# A nanobody against a DUF5659 domain-containing protein

The target is a DUF5659 domain-containing protein from Bacteria candidate phyla.

Target sequence: MTSDYYVNKYFETSDLGLAAALVTASYPIDHLDKHDNSKVKFVFSRDDGMDEIIQLYWANELKLSLLSYFNNLKMLKNRIYSNES

Starting nanobody, numbered sequentially along the chain: QVQLVETGGGSVQAGDSLTLSCAASERISSFQRMGWYRQVPGKEREPVAALFVLVEYTNYADSVEGRFTISRDNAKNTMYLRMSSLKPEDTAVYYCAAKRWPGPSGPYTYWGQGTQVTVSS

Structure prediction before any mutation:
């Protein structure tokens, strides 16, 4: 198996904070998964650099632009609710 | 088209220092990740150092950690590799590389032409 194979797989998270962090770090959302009674899942195309961002986020060591992060949180919240309208 | 141009390679003695530069034709803030790779004849190209552009994070190959420092100057659109305590095994062609999302394949989209570093014992 090669690294190219892993680029075609998805990463999913229900954590809004992590999802906004990934978007702020330049990893765009692929789509939202809103299955019945489950929390919304934010789905990303997997990239080999994402594991490092995720690790830094949970270690409380990730450093991002504050305004960009806030704006991306707002954008993701809008996508959660707009698809239900 | 994005261009990356390495400079600063050369021949040095073991224990010396050398700084490589990678000039980009675009703002560094437009990339997701940049890095340095090296290749010894007969071996695969290997990662040396990486810099995540939109976060404050760098990482290094074990063989160079503590000796090499990756950095950048956004005003000059230039990434650097400061190499100290050079060893003969650091002899290689050094490439700079950059990645921009999106892309379904590959860790890096853009590559420089390479610069030779030769370390004599």
């Amino acid at each position: 198996m090669t690294s190219d194979y892993y680029v075609n797989k998805y990463f999913e998270t229900s954590d809004l904070g992590l999802a906004a962090a990934l978007v702020t770090a330049s990893y765009p959302i692929d789509h939202l998964d809103k299955h019945d009674n489950s929390k919304v899942k934010f789905v990303f195309s997997r990239d080999d650099g994402m594991d490092e961002i995720i690790q830094l986020y949970w270690a409380n060591e990730l450093k991002l632009s504050l305004l960009s992060y806030f704006n991306n949180l707002k954008m993701l919240k809008n996508r959660i609710y707009s698809n239900e309208s | 088209q994005v261009q990356l141009v390495e400079t600063g390679g050369g021949s040095v003695q073991a224990g010396d220092s050398l700084t490589l530069s990678c000039a980009a034709s675009e703002r560094i803030s437009s990339f997701q990740r940049m890095g340095w790779y090296r290749q010894v004849p007969g071996k695969e190209r290997e990662p040396v150092a990486a810099l995540f552009v939109l976060v404050e994070y760098t990482n290094y190959a074990d063989s160079v950690e503590g000796r090499f420092t990756i950095s950048r100057d956004n005003a000059k659109n230039t990434m650097y590799l400061r190499m100290s305590s050079l060893k003969p095994e650091d002899t290689a062609v050094y490439y700079c590389a950059a990645k921009r999302w999106p892309g379904p394949s590959g860790p890096y989209t853009y590559w420089g032409q390479g610069t030779q570093v030769t370390v004599s014992s």

All structures and binding effects described here are computed predictions, not measurements.

## Lysine 99 to arginine

With this swap in the binder's CDR3, the modelled interaction gets stronger. Lys99 forms a salt bridge with the target's loop residue Asp47, and arginine keeps it, perhaps with a better fit from its broad guanidinium group. The pose also shifts: the binder's CDR2 gains packing against target Thr24, Tyr27 and Ile53, while binder Phe52 leaves target Gly49 and Glu52, and binder Gln32 loses a hydrogen bond to target Ser26. This design becomes the parent sequence.

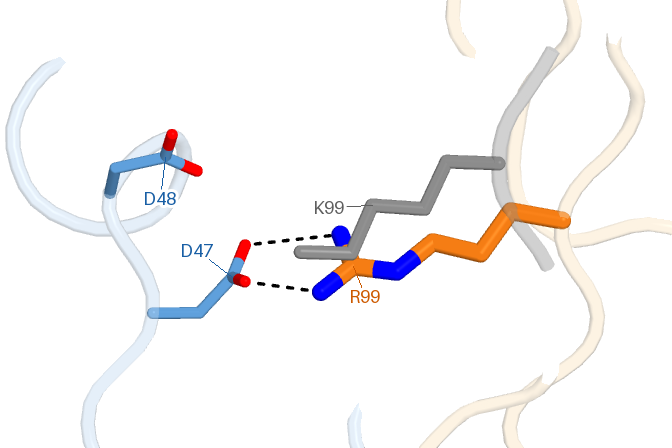
Lysine 99 to arginine, with the old side chain gray, the new one orange and target Asp47 and Asp48 blue. Only one of the repeated predictions is pictured each time, with dashes for its possible hydrogen bonds; the text follows the consensus of the predictions, so the two can differ.

## Arginine 33 to glutamate

The predicted effect of this CDR1 swap is strongly negative. In the parent sequence, binder Arg33 also pairs with target Asp47, whereas the variant finds no reliable binding position. Glutamate probably both removes that attraction and introduces repulsion from the acidic loop. Arg33 stays.

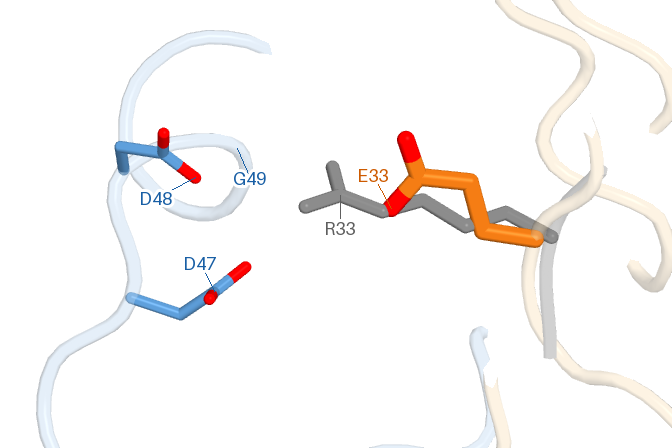
Arginine 33 to glutamate, overlaid on the parent's pose near target Asp47, Asp48 and Gly49.

## Tryptophan 101 to methionine

This CDR3 swap is predicted to be neutral. The binder's tryptophan lies against target Tyr27, Pro28, Ser45 and Asp47, while methionine makes no lasting contact. As the pose shifts, binder Arg99 loses its salt bridge and binder Tyr57 reaches target Gly49. The contacts do not explain why these losses cost so little. The parent sequence is kept.

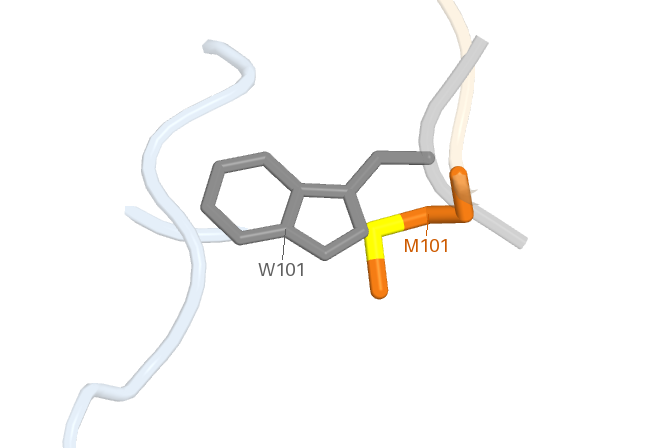
Tryptophan 101 to methionine, with the earlier binder overlaid on the new pose and no target residue near enough to draw.

## Valine 55 to phenylalanine and tyrosine 57 to leucine

Together, these CDR2 swaps underperform badly in silico. In the parent sequence, binder Val55 nestles against target Thr24, Ala25 and Leu64, and binder Tyr57 covers the target's helical residues Glu52, Ile53 and Leu56. The variant has no dependable pose. Phenylalanine may crowd the valine's site, or leucine may cover the helix poorly; the pair cannot separate these explanations. Neither swap is kept.

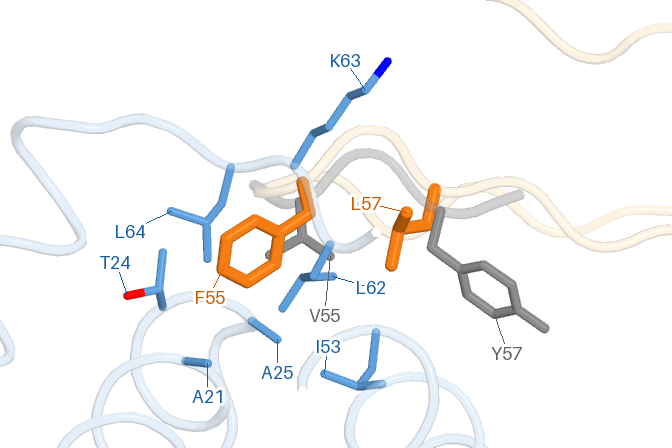
Valine 55 to phenylalanine and tyrosine 57 to leucine, overlaid on the parent's pose near target Thr24, Ala25, Ile53 and Leu64.

## Phenylalanine 52 to tryptophan, valine 55 to leucine and tyrosine 57 to histidine

This CDR2 design is predicted to bind more weakly. Binder Phe52 rests on target Ala25, Tyr27 and Ile53; tryptophan instead hydrogen-bonds to Tyr27 and lies against Gly49, Glu52 and Ile53. Leu55 retains only target Ala25, and His57 hydrogen-bonds to target Glu52 but loses Ile53. In the shifted pose, binder Glu56 also gives up its packing and backbone hydrogen bond with target Lys63. The new polar contacts apparently fail to repay these losses, and the parent sequence stands.

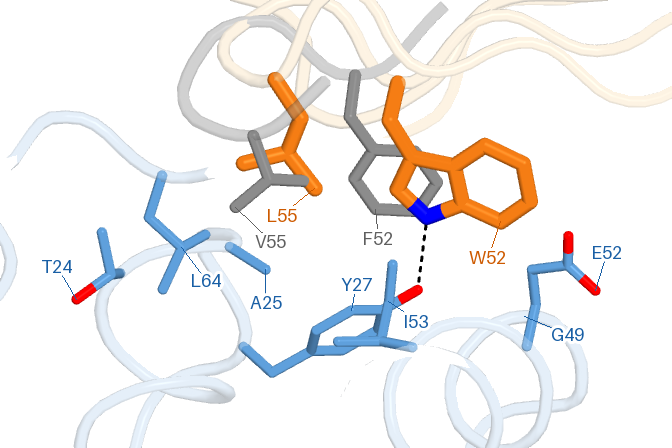
Valine 55 to leucine and phenylalanine 52 to tryptophan, with target Ala25, Tyr27, Glu52 and Ile53.

## Tyrosine 57 to histidine

Made alone, this swap also weakens the modelled interaction. The smaller, more polar ring hydrogen-bonds to target Glu52 and stays against Leu56, but again loses Ile53. The pose moves, and despite some new CDR2 packing, binder Phe52 leaves target Tyr27, Val55 leaves target Thr24, and the backbone bond to target Lys63 disappears. Tyrosine's larger ring seems to seat the loop better and is retained. Histidine could therefore explain at least part of the preceding result.

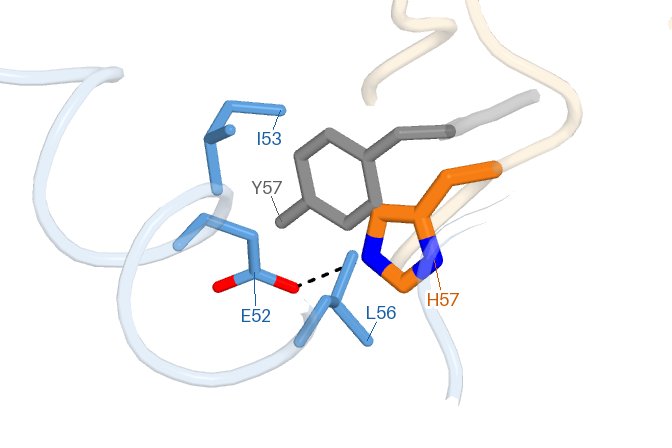
Tyrosine 57 to histidine, beside target Glu52, Ile53 and Leu56.

## Leucine 54 to glycine and proline 102 to isoleucine

The pair outperforms the parent sequence in silico. In CDR2, binder Leu54 leans on target Thr24, whereas glycine only grazes Thr24 and Leu64. In CDR3, neither residue at position 102 holds a contact. The pose shifts, however, bringing binder Phe52 against target Gly49 and letting the backbone of binder Pro104 hydrogen-bond to Ser45 on a target strand. Adding glycine and removing proline both allow more backbone freedom, which may help the loops settle, though neither swap can be credited alone. Both enter the parent sequence.

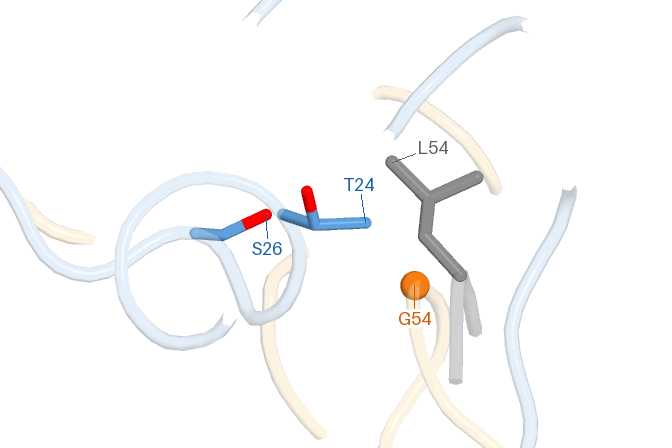
Leucine 54 to glycine, near target Thr24 and Ser26.

## Serine 105 to threonine

The modelled interaction is essentially unchanged by this CDR3 swap. Neither side chain makes steady contact with the target, so the added methyl group presumably has little to act on. The parent sequence keeps serine.

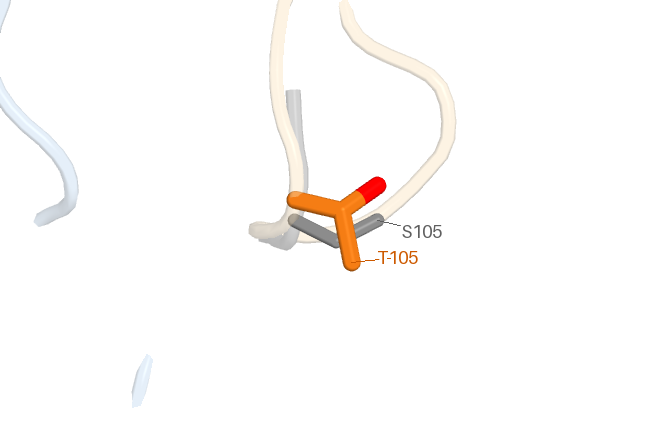
Serine 105 to threonine, with no target residue close enough to show.

## Arginine 33 to tyrosine and arginine 99 to leucine

These swaps in CDR1 and CDR3 are predicted to be severely deleterious. In the current parent sequence, binder Arg33 forms salt bridges with target Asp47 and Asp48, and Arg99 with Asp47. With both replaced, no convincing complex emerges. The likely cause is that uncharged side chains leave the acidic loop without its partners. Both arginines remain.

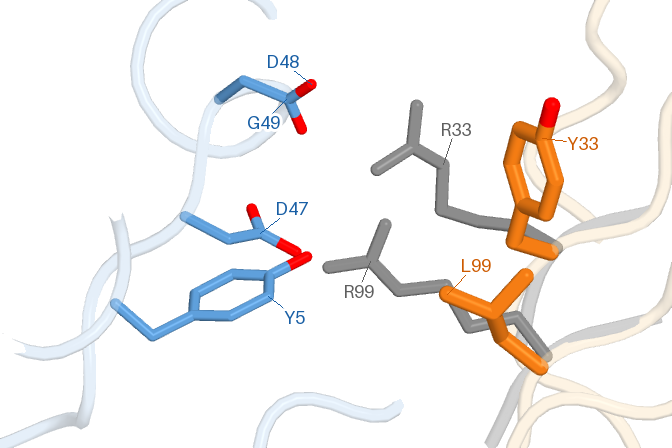
Arginine 33 to tyrosine and arginine 99 to leucine, overlaid on the parent's pose near target Tyr5, Asp47 and Asp48.

## Glycine 103 to serine, serine 105 to threonine and glycine 106 to serine

This CDR3 design is predicted to bind more tightly. Binder Ser103 brushes target Pro28 as the glycine does, Thr105 now lightly touches target Asp30 and Ser45, and position 106 still has no stable contact. Binder Arg33 even loses its salt bridge to target Asp48, so the contacts offer little explanation. Since Thr105 alone is predicted to be neutral, the glycine replacements probably contribute, perhaps by restraining the loop. All three swaps pass into the parent sequence.

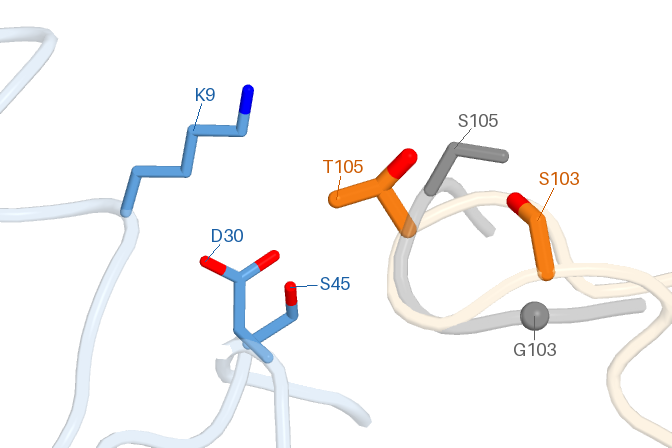
Serine 105 to threonine and glycine 103 to serine, with target Lys9, Asp30 and Ser45.

## Phenylalanine 52 to arginine, glycine 54 to methionine and valine 55 to isoleucine

Here the modelled interaction gets much weaker. In the parent's CDR2, Phe52 lies on target Tyr27 and Ile53, Gly54 skims the surface, and Val55 fits among target Thr24, Ala25, Ile53, Leu62 and Leu64. The variant cannot be placed with confidence. A charge on this largely nonpolar patch, extra bulk at 54 and 55, or both could be responsible. The swaps are dropped.

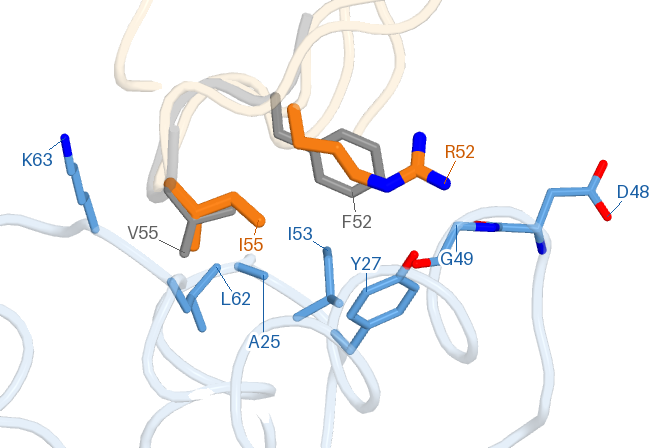
Valine 55 to isoleucine and phenylalanine 52 to arginine, overlaid on the parent's pose near target Ala25, Tyr27, Ile53 and Leu62.

## Tryptophan 101 to leucine

The predicted effect of this CDR3 swap is negative. Leucine keeps the packing against target Tyr27 and Pro28 but no longer reaches Asp47, and the pose shifts. Lost coverage is an incomplete explanation, because methionine loses more with no predicted penalty in an earlier parent. The value of the large ring may depend on the surrounding loop, which has since changed. Trp101 stays.

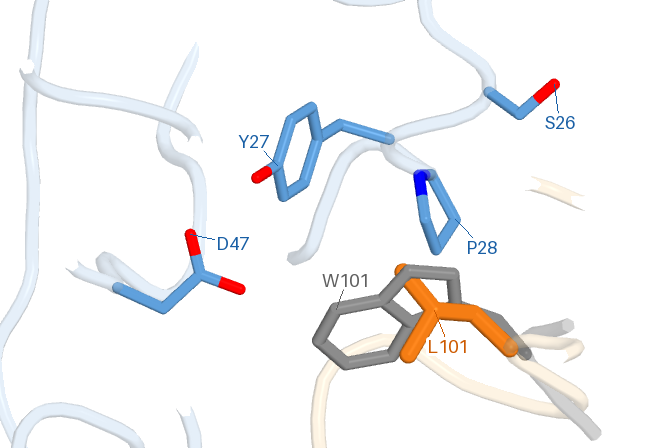
Tryptophan 101 to leucine, beside target Tyr27, Pro28 and Asp47.

## Valine 55 to glutamine

This CDR2 design is predicted to bind far more weakly. Binder Val55 occupies the mostly hydrophobic site between the target's helices and its Leu62 and Leu64 loop, and with glutamine no credible pose remains. The longer side chain probably fits poorly, and its amide would shed water with few partners to compensate. Valine is retained.

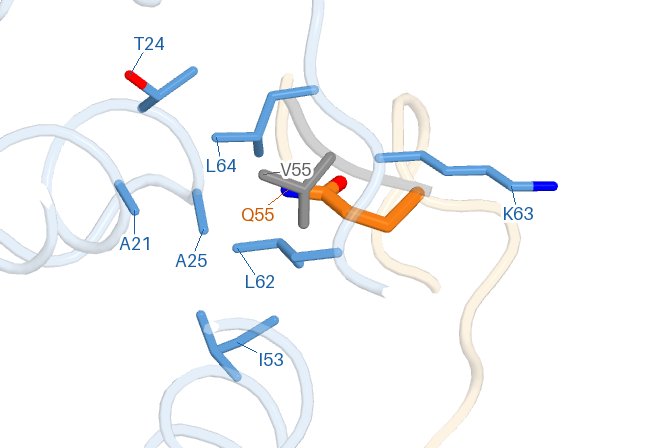
Valine 55 to glutamine, among target Thr24, Ala25, Ile53, Leu62 and Leu64.

## Glycine 54 to serine and valine 55 to leucine

These neighboring CDR2 swaps underperform in silico. Where glycine makes only glancing contact, Ser54 hydrogen-bonds to the backbone of target Thr24. Leu55 keeps target Ala25, Ile53 and Leu64 but loses Thr24 and Leu62. As in the earlier design with Leu55, greater size brings less packing, suggesting a shape mismatch, although serine may share the blame. The parent sequence is unchanged.

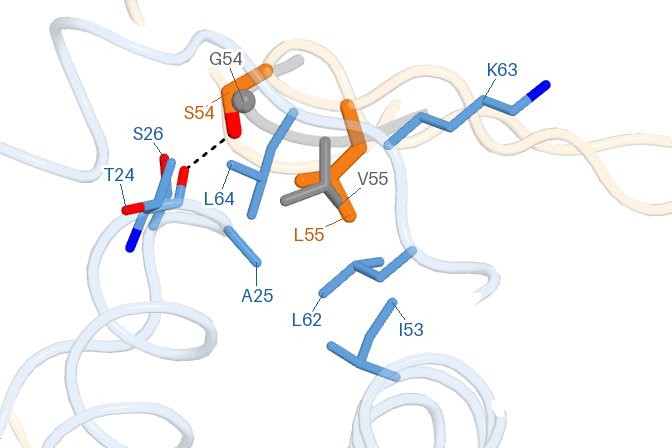
Valine 55 to leucine and glycine 54 to serine, with target Thr24, Ala25, Ile53 and Leu64.

## Valine 55 to proline

This swap is predicted to be highly deleterious. Valine's packing in the target's hydrophobic site gives way to a design with no trustworthy pose. Proline is small and nonpolar, but its ring lacks valine's branched shape and constrains the backbone, possibly distorting CDR2. The parent sequence keeps Val55.

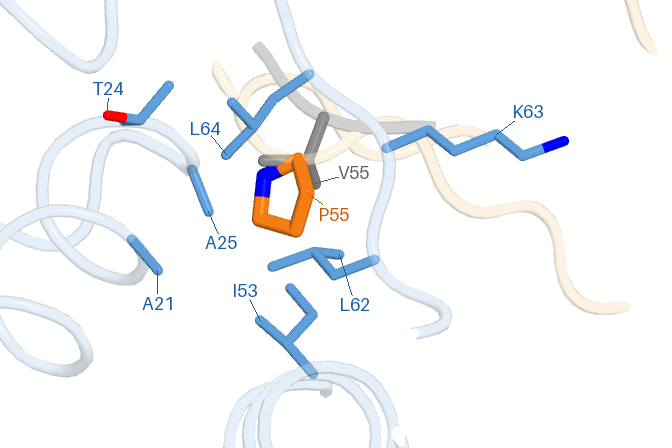
Valine 55 to proline, overlaid on the parent's pose among target Thr24, Ala25, Ile53, Leu62 and Leu64.

## Phenylalanine 52 to methionine, serine 103 to arginine and proline 104 to methionine

The modelled interaction weakens with these swaps. In CDR2, Met52 preserves the contacts with target Tyr27 and Ile53 and adds Ala25. In CDR3, Arg103 loses the light touch on target Pro28, while Met104 keeps Pro28 but gives up proline's packing on Asp30 and backbone hydrogen bond to Ser45. Binder Arg33 also loses its salt bridge to target Asp47, and Trp101 leaves target Tyr27. The losses point toward a disturbed CDR3, without isolating any one swap. None is adopted.

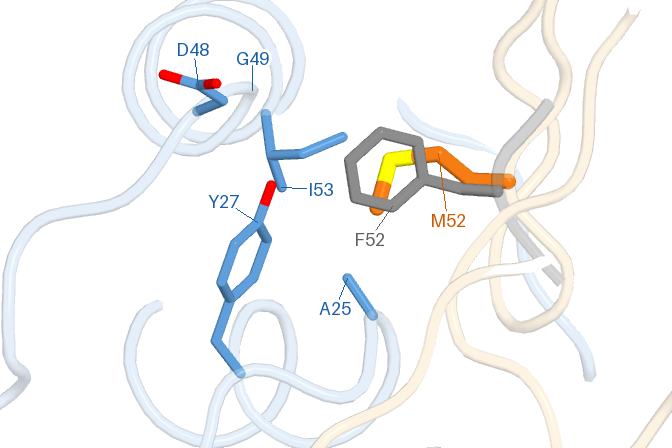
Phenylalanine 52 to methionine, near target Ala25, Tyr27 and Ile53.

## The resulting nanobody

The best design carries Gly54, Arg99, Ile102, Ser103, Thr105 and Ser106. It is predicted to bind far more tightly than the starting nanobody, with a confidently modelled interface.

Final sequence: QVQLVETGGGSVQAGDSLTLSCAASERISSFQRMGWYRQVPGKEREPVAALFVGVEYTNYADSVEGRFTISRDNAKNTMYLRMSSLKPEDTAVYYCAARRWISPTSPYTYWGQGTQVTVSS

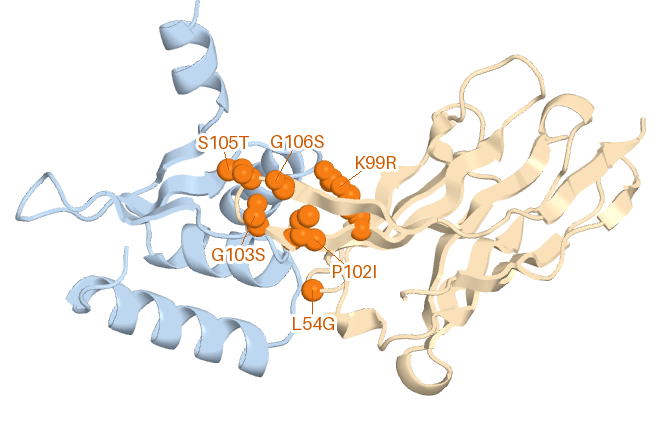
The final complex, with the target pale blue, the binder pale orange and side chains that differ from the start as orange spheres.

## What the target asks of a binder

The predictions favor positive charge facing the target's acidic loop, with binder Arg33 and Arg99 both pairing with Asp47. Reversing the charge at 33, or removing both charges, is strongly disfavored.

On the target's nonpolar surface, they favor a compact, branched valine at binder position 55. Glutamine and proline fare very poorly there, and larger hydrophobic residues appear only in combinations predicted to bind more weakly. Nearby, the favored design has aromatic binder residues, Phe52 against target Tyr27 and Ile53 and Tyr57 across target Glu52, Ile53 and Leu56, with a minimal glycine at 54. Trading this packing for a side-chain hydrogen bond brings no predicted benefit.

In CDR3, the models favor Trp101 over target Tyr27 and Pro28, though its importance varies, and a loop that brings Pro104 to target Ser45. Binder Gln32 and Glu56 complete the interface through hydrogen bonds to the target backbone, at Ala25 and Ser26 and at Lys63 respectively, although neither is varied here. The predictions favor preserving these anchors while adjusting loop residues that make little direct contact.